Engineer: The target is a BrnT family toxin from Rhizobium: MKIGGFDWDNGNWPKCGKHGLSKSQIESIFDGDVRVLDDSSDRDEEHRYRGIGKDGDDRYTFIVFCLRRKNRLTLLRPVSARYMHAKEVRHLEQQKA

The starting nanobody, numbered sequentially along its chain, is: QVQLQESGGGLVQAGGSLRLSCAASGRTDGLQSMGWFRKAPGKEREFVAAILKLLGRIYYADSVKGRFAFSRDNAKNTVYLQMNSLKPEDTAVYYCVASNYFNLRPPRESTYKYWGQGTQVTVSS

Predicted complex (target, then binder):
């Protein structure tokens, strides 16, 4: 299975950017490490994953995304993204270094 | 927590093959990546190969591409490293690694929270 890129259409954009992140900032989150917060059961294409990652400017983000399969390719479909608030970041940093 | 059990190391002549296995147990349902690092004497730990669970994408270090083959069974709790055409420079302790983190590029050492105890691979000339 190979990644064919990101899946953007009117169903998730500009909605995914409503908290101020651009497509390129959202995509950059996946160039780094994303901690997945919940179990995945990918029985269907709309299973949503919640994650914590960082954008290209090293800012912590919450991101929701799913995977779509098209023509032997898997596309990453962002659903929502936002920057974490300062108190959320402090809590995250305190839990386990 | 997650425990990793490695097997398959040993002594082999140059040009030979070995197959490493790593079984994960414990709270494995949150794992997003499993893979292998190695440490040779006097060198830093080096990435060898890993899989990203969500994507099924396998990454290899350039030094092992074409010689090593990474695989996972259908249970997704065991990974294998088939090492072919072994060279003396492949001599190292091989560590199985696992992480709850996901990304689209080869994971860095700091990505991995869980490490096995390591298995020695020695390649004689």
């Amino acid at each position: 299975m190979k990644i064919g890129g990101f899946d953007w259409d009117n169903g998730n954009w500009p909605k995914c950017g409503k908290h101020g992140l651009s497509k390129s900032q959202i995509e950059s989150i996946f160039d780094g490490d994303v901690r997945v917060l919940d179990d995945s059961s990918d029985r269907d294409e709309e299973h949503r994953y919640r994650g914590i990652g960082k954008d290209g400017d090293d800012r912590y983000t919450f991101i929701v995304f799913c995977l779509r399969r098209k023509n032997r390719l898997t596309l990453l479909r962002p659903v929502s993204a936002r920057y974490m608030h300062a108190k959320e970041v402090r809590h995250l940093e305190q839990q386990k270094a | 927590q997650v425990q990793l059990q490695e097997s398959g190391g040993g002594l082999v002549q140059a040009g030979g093959s070995l197959r490493l296995s790593c079984a994960a147990s414990g709270r494995t349902d949150g794992l997003q990546s499993m893979g292998w690092f190695r440490k040779a004497p006097g060198k830093e730990r080096e990435f060898v190969a890993a899989i990203l669970k969500l994507l099924g994408r396998i990454y290899y270090a350039d030094s092992v591409k074409g010689r090593f083959a990474f695989s996972r069974d259908n249970a997704k709790n065991t990974v294998y490293l088939q090492m072919n055409s072994l060279k003396p420079e492949d001599t190292a302790v091989y560590y199985c690694v696992a992480s709850n983190y996901f990304n689209l590029r080869p994971p860095r050492e700091s990505t991995y929270k869980y490490w096995g105890q390591g298995t020695q691979v020695t390649v004689s000339s």

Analyst: All structures and outcomes here are model predictions, untested by experiment.

Engineer: The first mutant changes the binder's L to E at position 55, in CDR2. The starting design has no reliable placement on the target, so its contacts are unknown. Is this harmful or helpful?

Analyst: Harmful, the predictions suggest. The mutant cannot be placed reliably either, so contacts offer no explanation. The starting design stays the best so far.

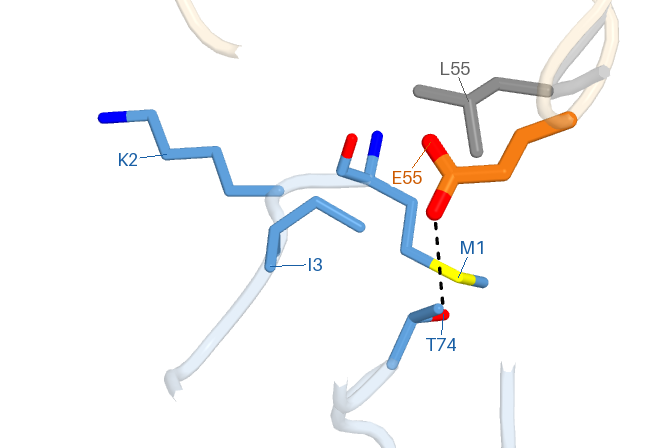
L to E at 55 near target M1, K2, I3 and T74, with the old binder overlaid on the new pose, the old side chain gray, the new one orange and target residues blue. Only one of the repeated predictions is pictured each time, with dashes for its possible hydrogen bonds; a bond that most other predictions lack is treated as absent in the text.

Engineer: Does F to N at position 102, in CDR3, bind less or more avidly than the best design so far?

Analyst: Less avidly, by prediction, so F stays. The pose remains uncertain, though losing a large hydrophobic side chain may remove useful burial.

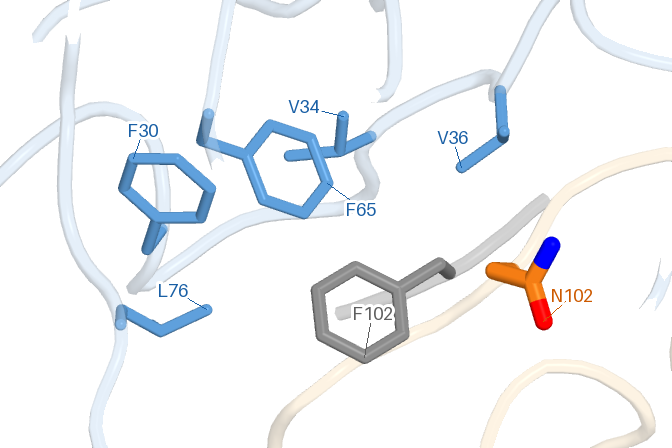
F to N at 102, with target F30, V34, V36, F65 and L76.

Engineer: Take Y to L at position 101 with T to Y at position 111, both in CDR3. Tighter or looser?

Analyst: Neither; predicted affinity is about the same. There are no dependable contacts to interpret, and neither edit is kept.

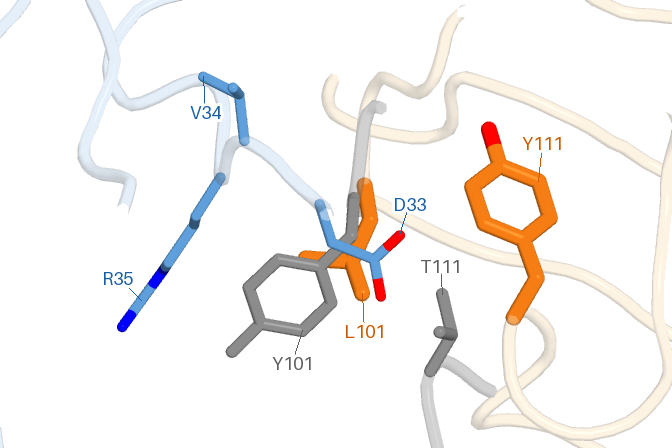
Y to L at 101 and T to Y at 111, with target D33, V34 and R35.

Engineer: With D to G at position 29, in CDR1, does the binder hold on more tightly?

Analyst: Seemingly not; its modelled grip stays similar. Removing the charge and loosening the backbone leaves the pose unresolved, and D remains.

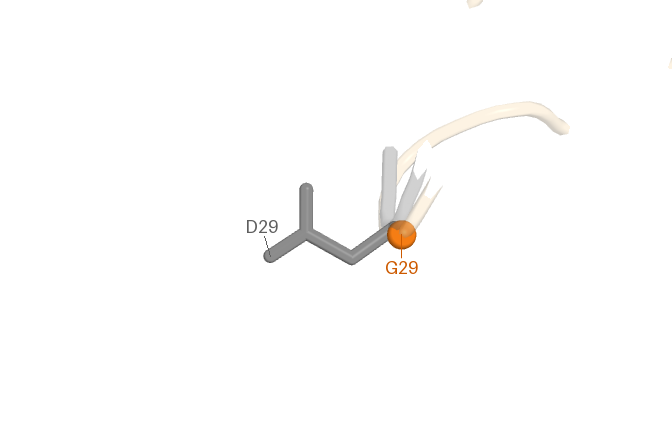
D to G at 29, with the old binder overlaid on the new pose and no target residue near enough to draw.

Engineer: True or false: Y to T at position 101, in CDR3, makes binding less tight.

Analyst: False; predicted binding is roughly equal. This mutant does settle into a pose, with its T101 against target D33, V34 and R35, but that brings no clear gain and the edit is dropped.

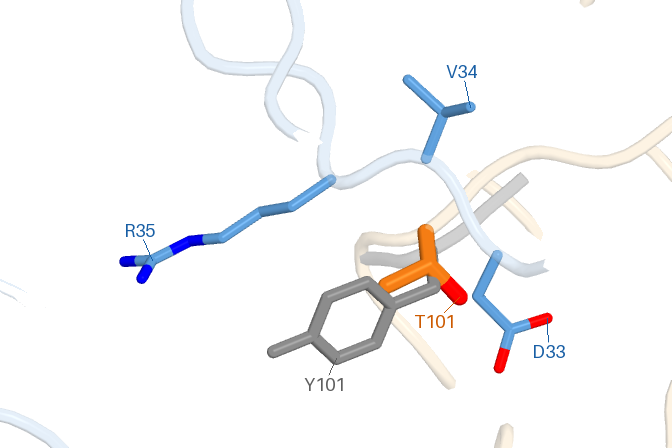
Y to T at 101, with target D33, V34 and R35.

Engineer: Next door, N to T at position 100: good idea or bad idea for binding?

Analyst: Neither, really. Computed binding holds steady. Trading one small polar residue for another leaves the placement uncertain, so we keep N.

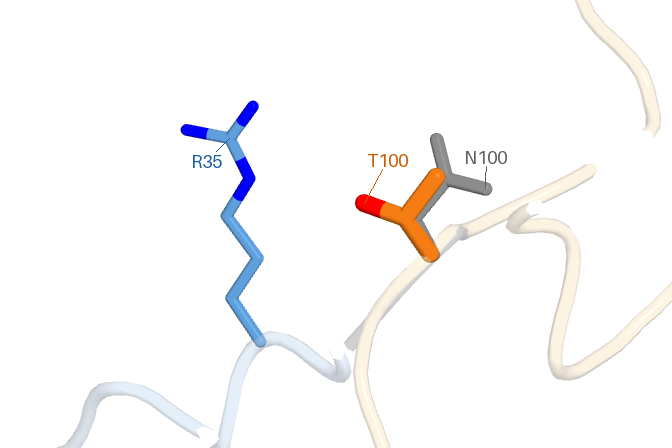
N to T at 100, with target R35.

Engineer: Is Q to K at position 32, in CDR1, together with L to Q at position 55, in CDR2, harmful or helpful?

Analyst: Harmful in the model, again without a trustworthy pose, and both are discarded. The result echoes the earlier polar replacement of binder L55, but either edit could be responsible.

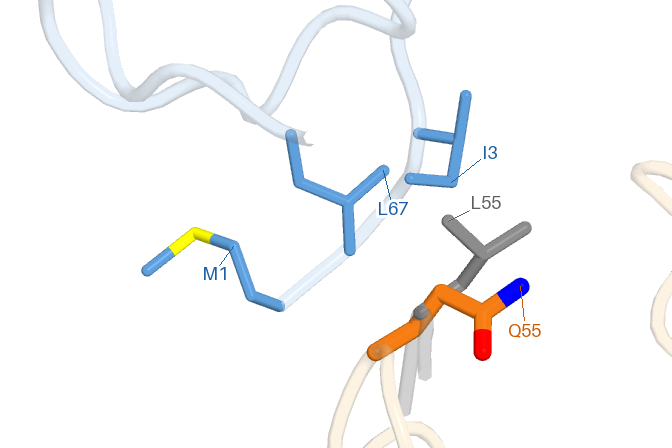
L to Q at 55, with target M1, I3 and L67.

Engineer: Does L to I at position 104, in CDR3, bind less or more avidly?

Analyst: About equally avidly, as predicted. The side chain keeps its size and hydrophobicity, and the pose stays unclear. The starting design is still the best so far.

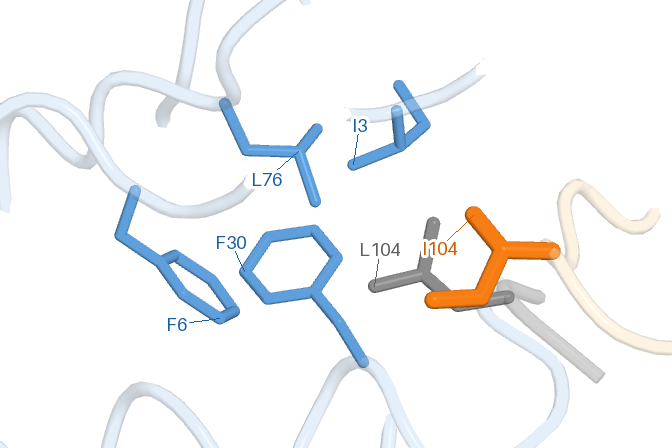
L to I at 104, with target I3, F6, F30 and L76.

Engineer: Is P to V at position 106, also in CDR3, a tighter or a looser binder?

Analyst: Tighter, by prediction, and it becomes the best design so far. The binder now has a credible pose, although its V106 only grazes target M1. So light a contact hardly explains the gain. Removing proline's backbone restraint may let the loop fit better.

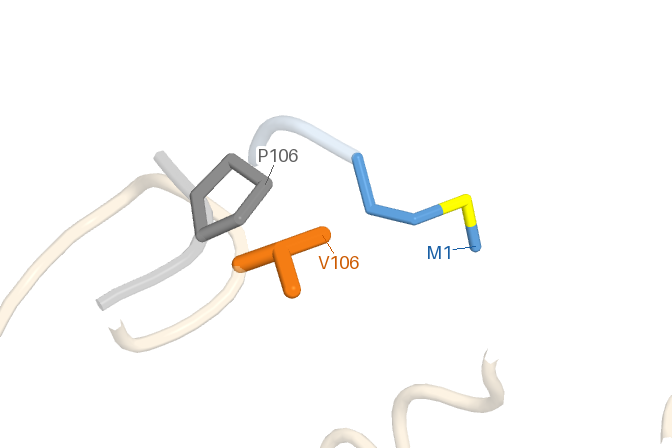
P to V at 106, with target M1.

Engineer: On that background, take R to Y at position 57, in CDR2, where the arginine brushes target M1 and K2. Does it hold on more tightly?

Analyst: Seemingly not; the predicted grip is similar. The tyrosine rests against target I3, G4 and T74 and hydrogen-bonds to the T74 backbone, but binder L104 loses contact with target L76. Gain and loss may cancel, and R stays.

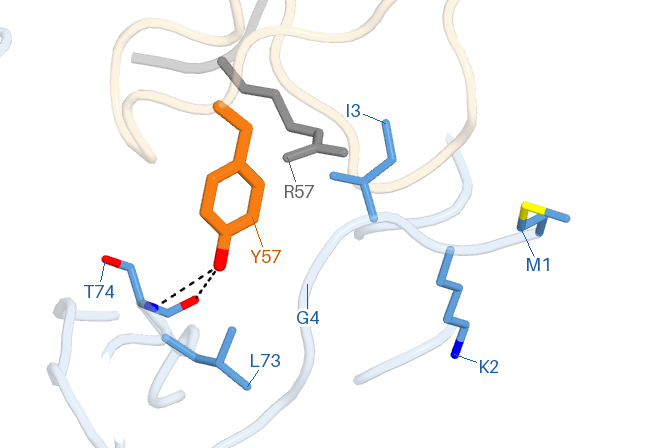
R to Y at 57, with target M1, K2, I3, G4, L73 and T74.

Engineer: Now L to E at position 55 in this newer design, where the leucine lies against target I3 and L67. True or false: it binds less tightly.

Analyst: True, it is predicted to bind less tightly, and the pose becomes unreliable. A charged carboxylate is probably costly to bury among those hydrophobic side chains, which fits the earlier setbacks with E and Q here. Leucine stays.

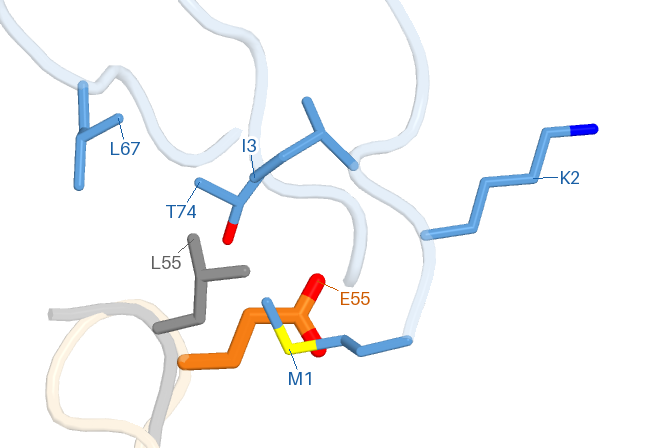
L to E at 55, with target M1, K2, I3, L67 and T74.

Engineer: Pair N to T at position 100 with Y to K at position 101. The asparagine skims target V34, R35 and V36, while the tyrosine lies along D33, V34 and R35. Good idea or bad idea?

Analyst: Neither; modelled binding holds steady. Binder T100 skims target V34 and V36, and binder K101 keeps only target D33. Elsewhere, binder L55 reaches target T74, and binder R105 swaps its salt bridge with target D31 for a hydrogen bond to that residue's backbone. These CDR3 positions seem tolerant, but neither edit is kept.

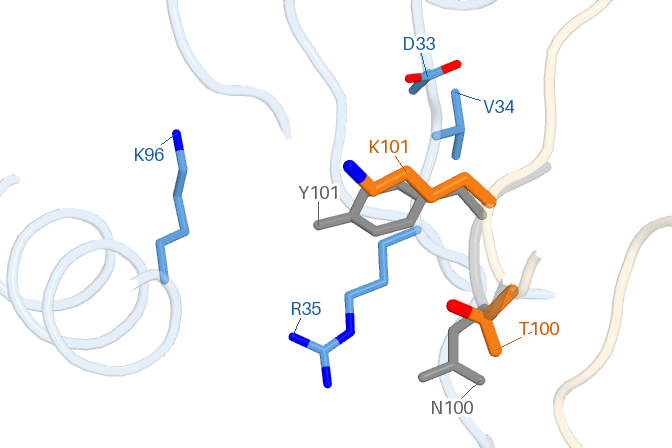
N to T at 100 and Y to K at 101, with target D33, V34, R35 and K96.

Engineer: Is R to K at position 105 harmful or helpful? This CDR3 arginine sits against target D31 and forms a salt bridge with it.

Analyst: Neither, according to the predictions. Lysine still contacts target D31 but lacks the salt bridge, so a long, positive side chain may be enough without that exact pairing. R is retained.

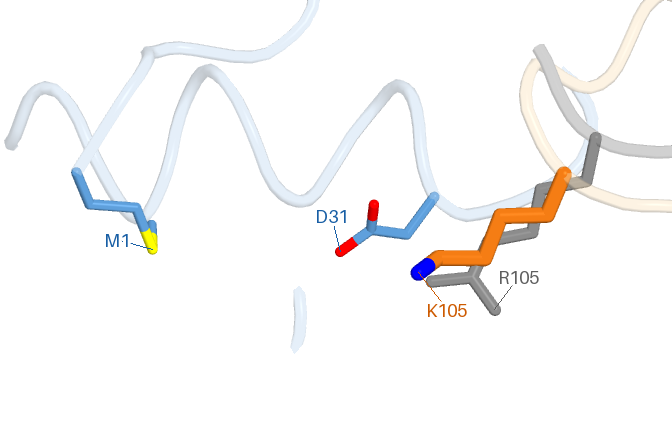
R to K at 105, with target M1 and D31.

Engineer: Consider F to L at position 102. The phenylalanine contacts target F30, V36 and L76, and its backbone hydrogen-bonds to that of target V34. Less or more avid?

Analyst: Far more avid in the prediction, making this the best design so far. Leucine keeps all those interactions and adds target F65. Binder L55 also gains contact with target T74, binder N103 with target G32, and binder V106 with target M1. A smaller hydrophobic side chain probably fits this pocket better and lets the loops settle closer. Asparagine is smaller too, but polar, which may be why it fared worse.

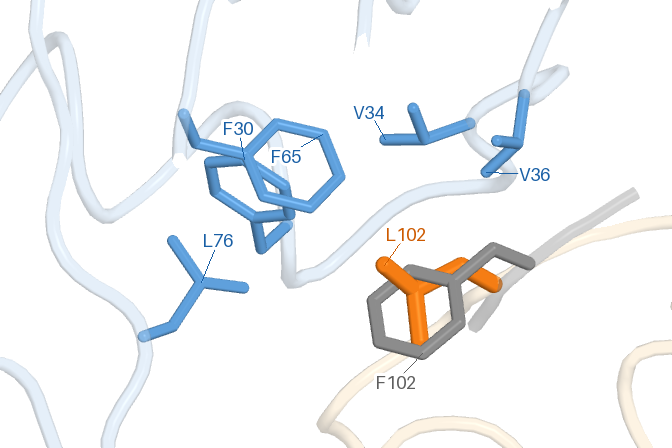
F to L at 102, with target F30, V34, V36, F65 and L76.

Engineer: From there, R to T at position 105, where the arginine rests against target D31. Tighter or looser?

Analyst: Much looser, by prediction, with no dependable pose left, so R stays. Since lysine was tolerated, threonine probably lacks the reach or positive charge that suits the acidic target D31.

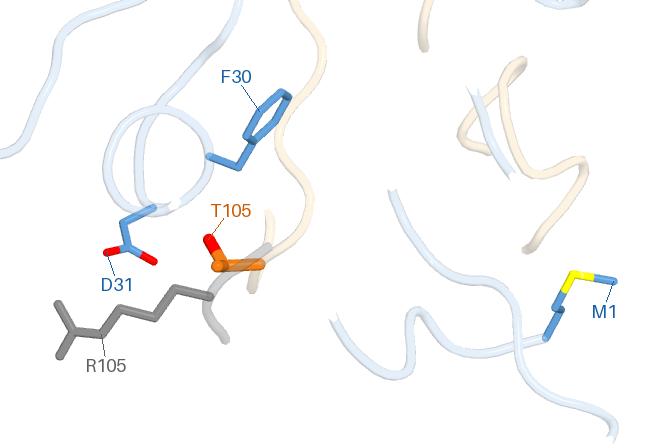
R to T at 105, with target M1, F30 and D31.

Engineer: Combine K to I at position 53, in CDR2, with P to S at position 107, in CDR3. The lysine grazes target R43 and the proline grazes target I3. Does this hold on more tightly?

Analyst: Seemingly yes, in the model, and both edits join the best design so far. Binder I53 has no lasting target contact, while binder S107 meets target M1 and hydrogen-bonds to its backbone. Binder L55 gains a backbone hydrogen bond to target T74, binder R57 bonds to the target G4 backbone, and binder K113 forms a salt bridge with target D33. Lost are the backbone bond from binder V106 to target M1 and the hydrogen bond from binder T111 to target D33. Serine's new bond may help, as may removing a positive charge near target R43, but the edits cannot be credited separately.

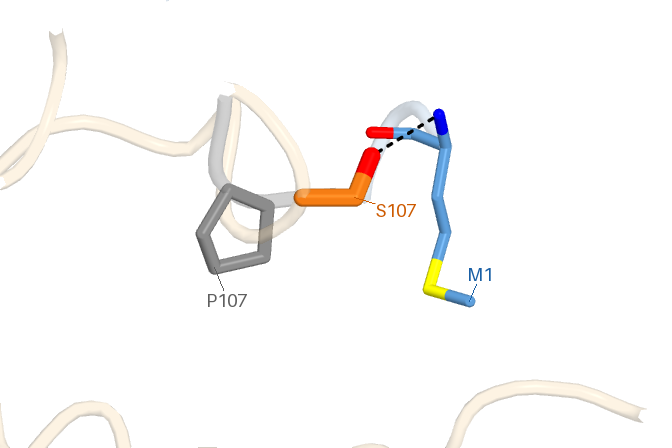
P to S at 107 near target M1, with the old binder overlaid on the new pose.

Engineer: Next come Y to P at position 101 and N to G at position 103. The tyrosine lies along target D33, V34 and R35, and the asparagine touches target G32 and hydrogen-bonds to D33. True or false: binding is less tight.

Analyst: True, predicted binding is far weaker and the binder can no longer be placed with confidence. Both edits are dropped. Proline could distort the backbone beside binder L102, while glycine removes a hydrogen-bonding side chain and adds flexibility. Either or both could be to blame.

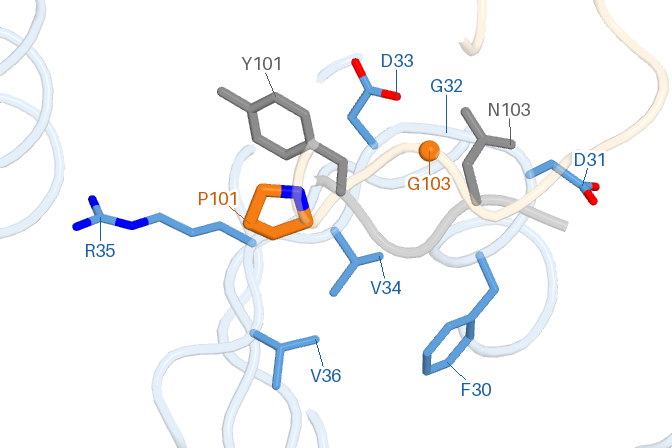
Y to P at 101 and N to G at 103, overlaid on the earlier design's pose, with target residues F30 through V36.

Engineer: Y to W at position 101, replacing that same tyrosine along target D33, V34 and R35: good idea or bad idea?

Analyst: Neither, really. Predicted binding holds steady, and Y stays. Tryptophan touches the same target residues, so its larger ring seems to find nothing more to use.

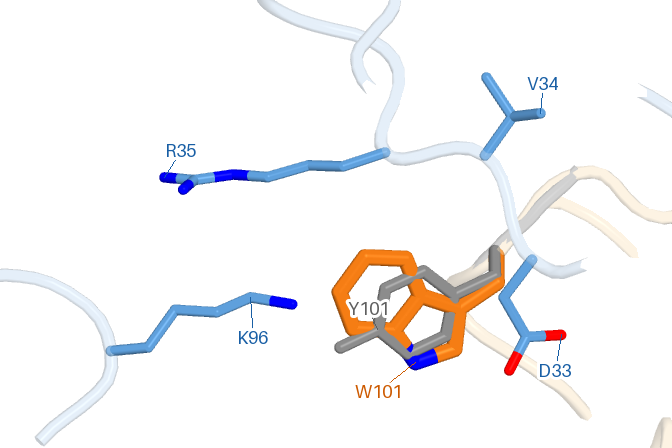
Y to W at 101, with target D33, V34, R35 and K96.

Engineer: Which design is best overall?

Analyst: The one with K to I at position 53, F to L at position 102, P to V at position 106 and P to S at position 107. It has a confident modelled interface and is predicted to bind far better than the start. Its sequence is: QVQLQESGGGLVQAGGSLRLSCAASGRTDGLQSMGWFRKAPGKEREFVAAILILLGRIYYADSVKGRFAFSRDNAKNTVYLQMNSLKPEDTAVYYCVASNYLNLRVSRESTYKYWGQGTQVTVSS

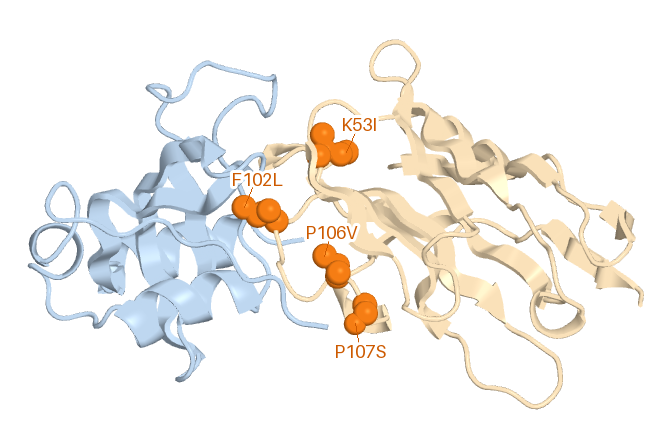
The whole final complex, with the target pale blue, the binder pale orange and side chains that differ from the start as orange spheres.

Engineer: What does this target want from a binder?

Analyst: The predictions favor hydrophobic side chains at the center, supported by backbone hydrogen bonds. In CDR3, leucine at 102 fits against target F30, V36 and F65, and leucine at 104 against target I3, F6, F30 and L76. Their backbones pair with those of target V34 and F30, respectively. In CDR2, L54 covers target Y49, F65 and L67, while L55 lies on target T74 and L76.

Around that core, they favor a long, positive side chain at binder position 105, facing target D31. The best design also pairs binder N103 and K113 with target D33, though neither is varied alone. Valine at 106 and serine at 107, in place of prolines, meet target I3 and M1. Binder positions 57, 100 and 101 appear more forgiving.

The predictions argue against glutamate at 55, asparagine or the bulkier phenylalanine at 102, threonine at 105, and proline at 101 combined with glycine at 103.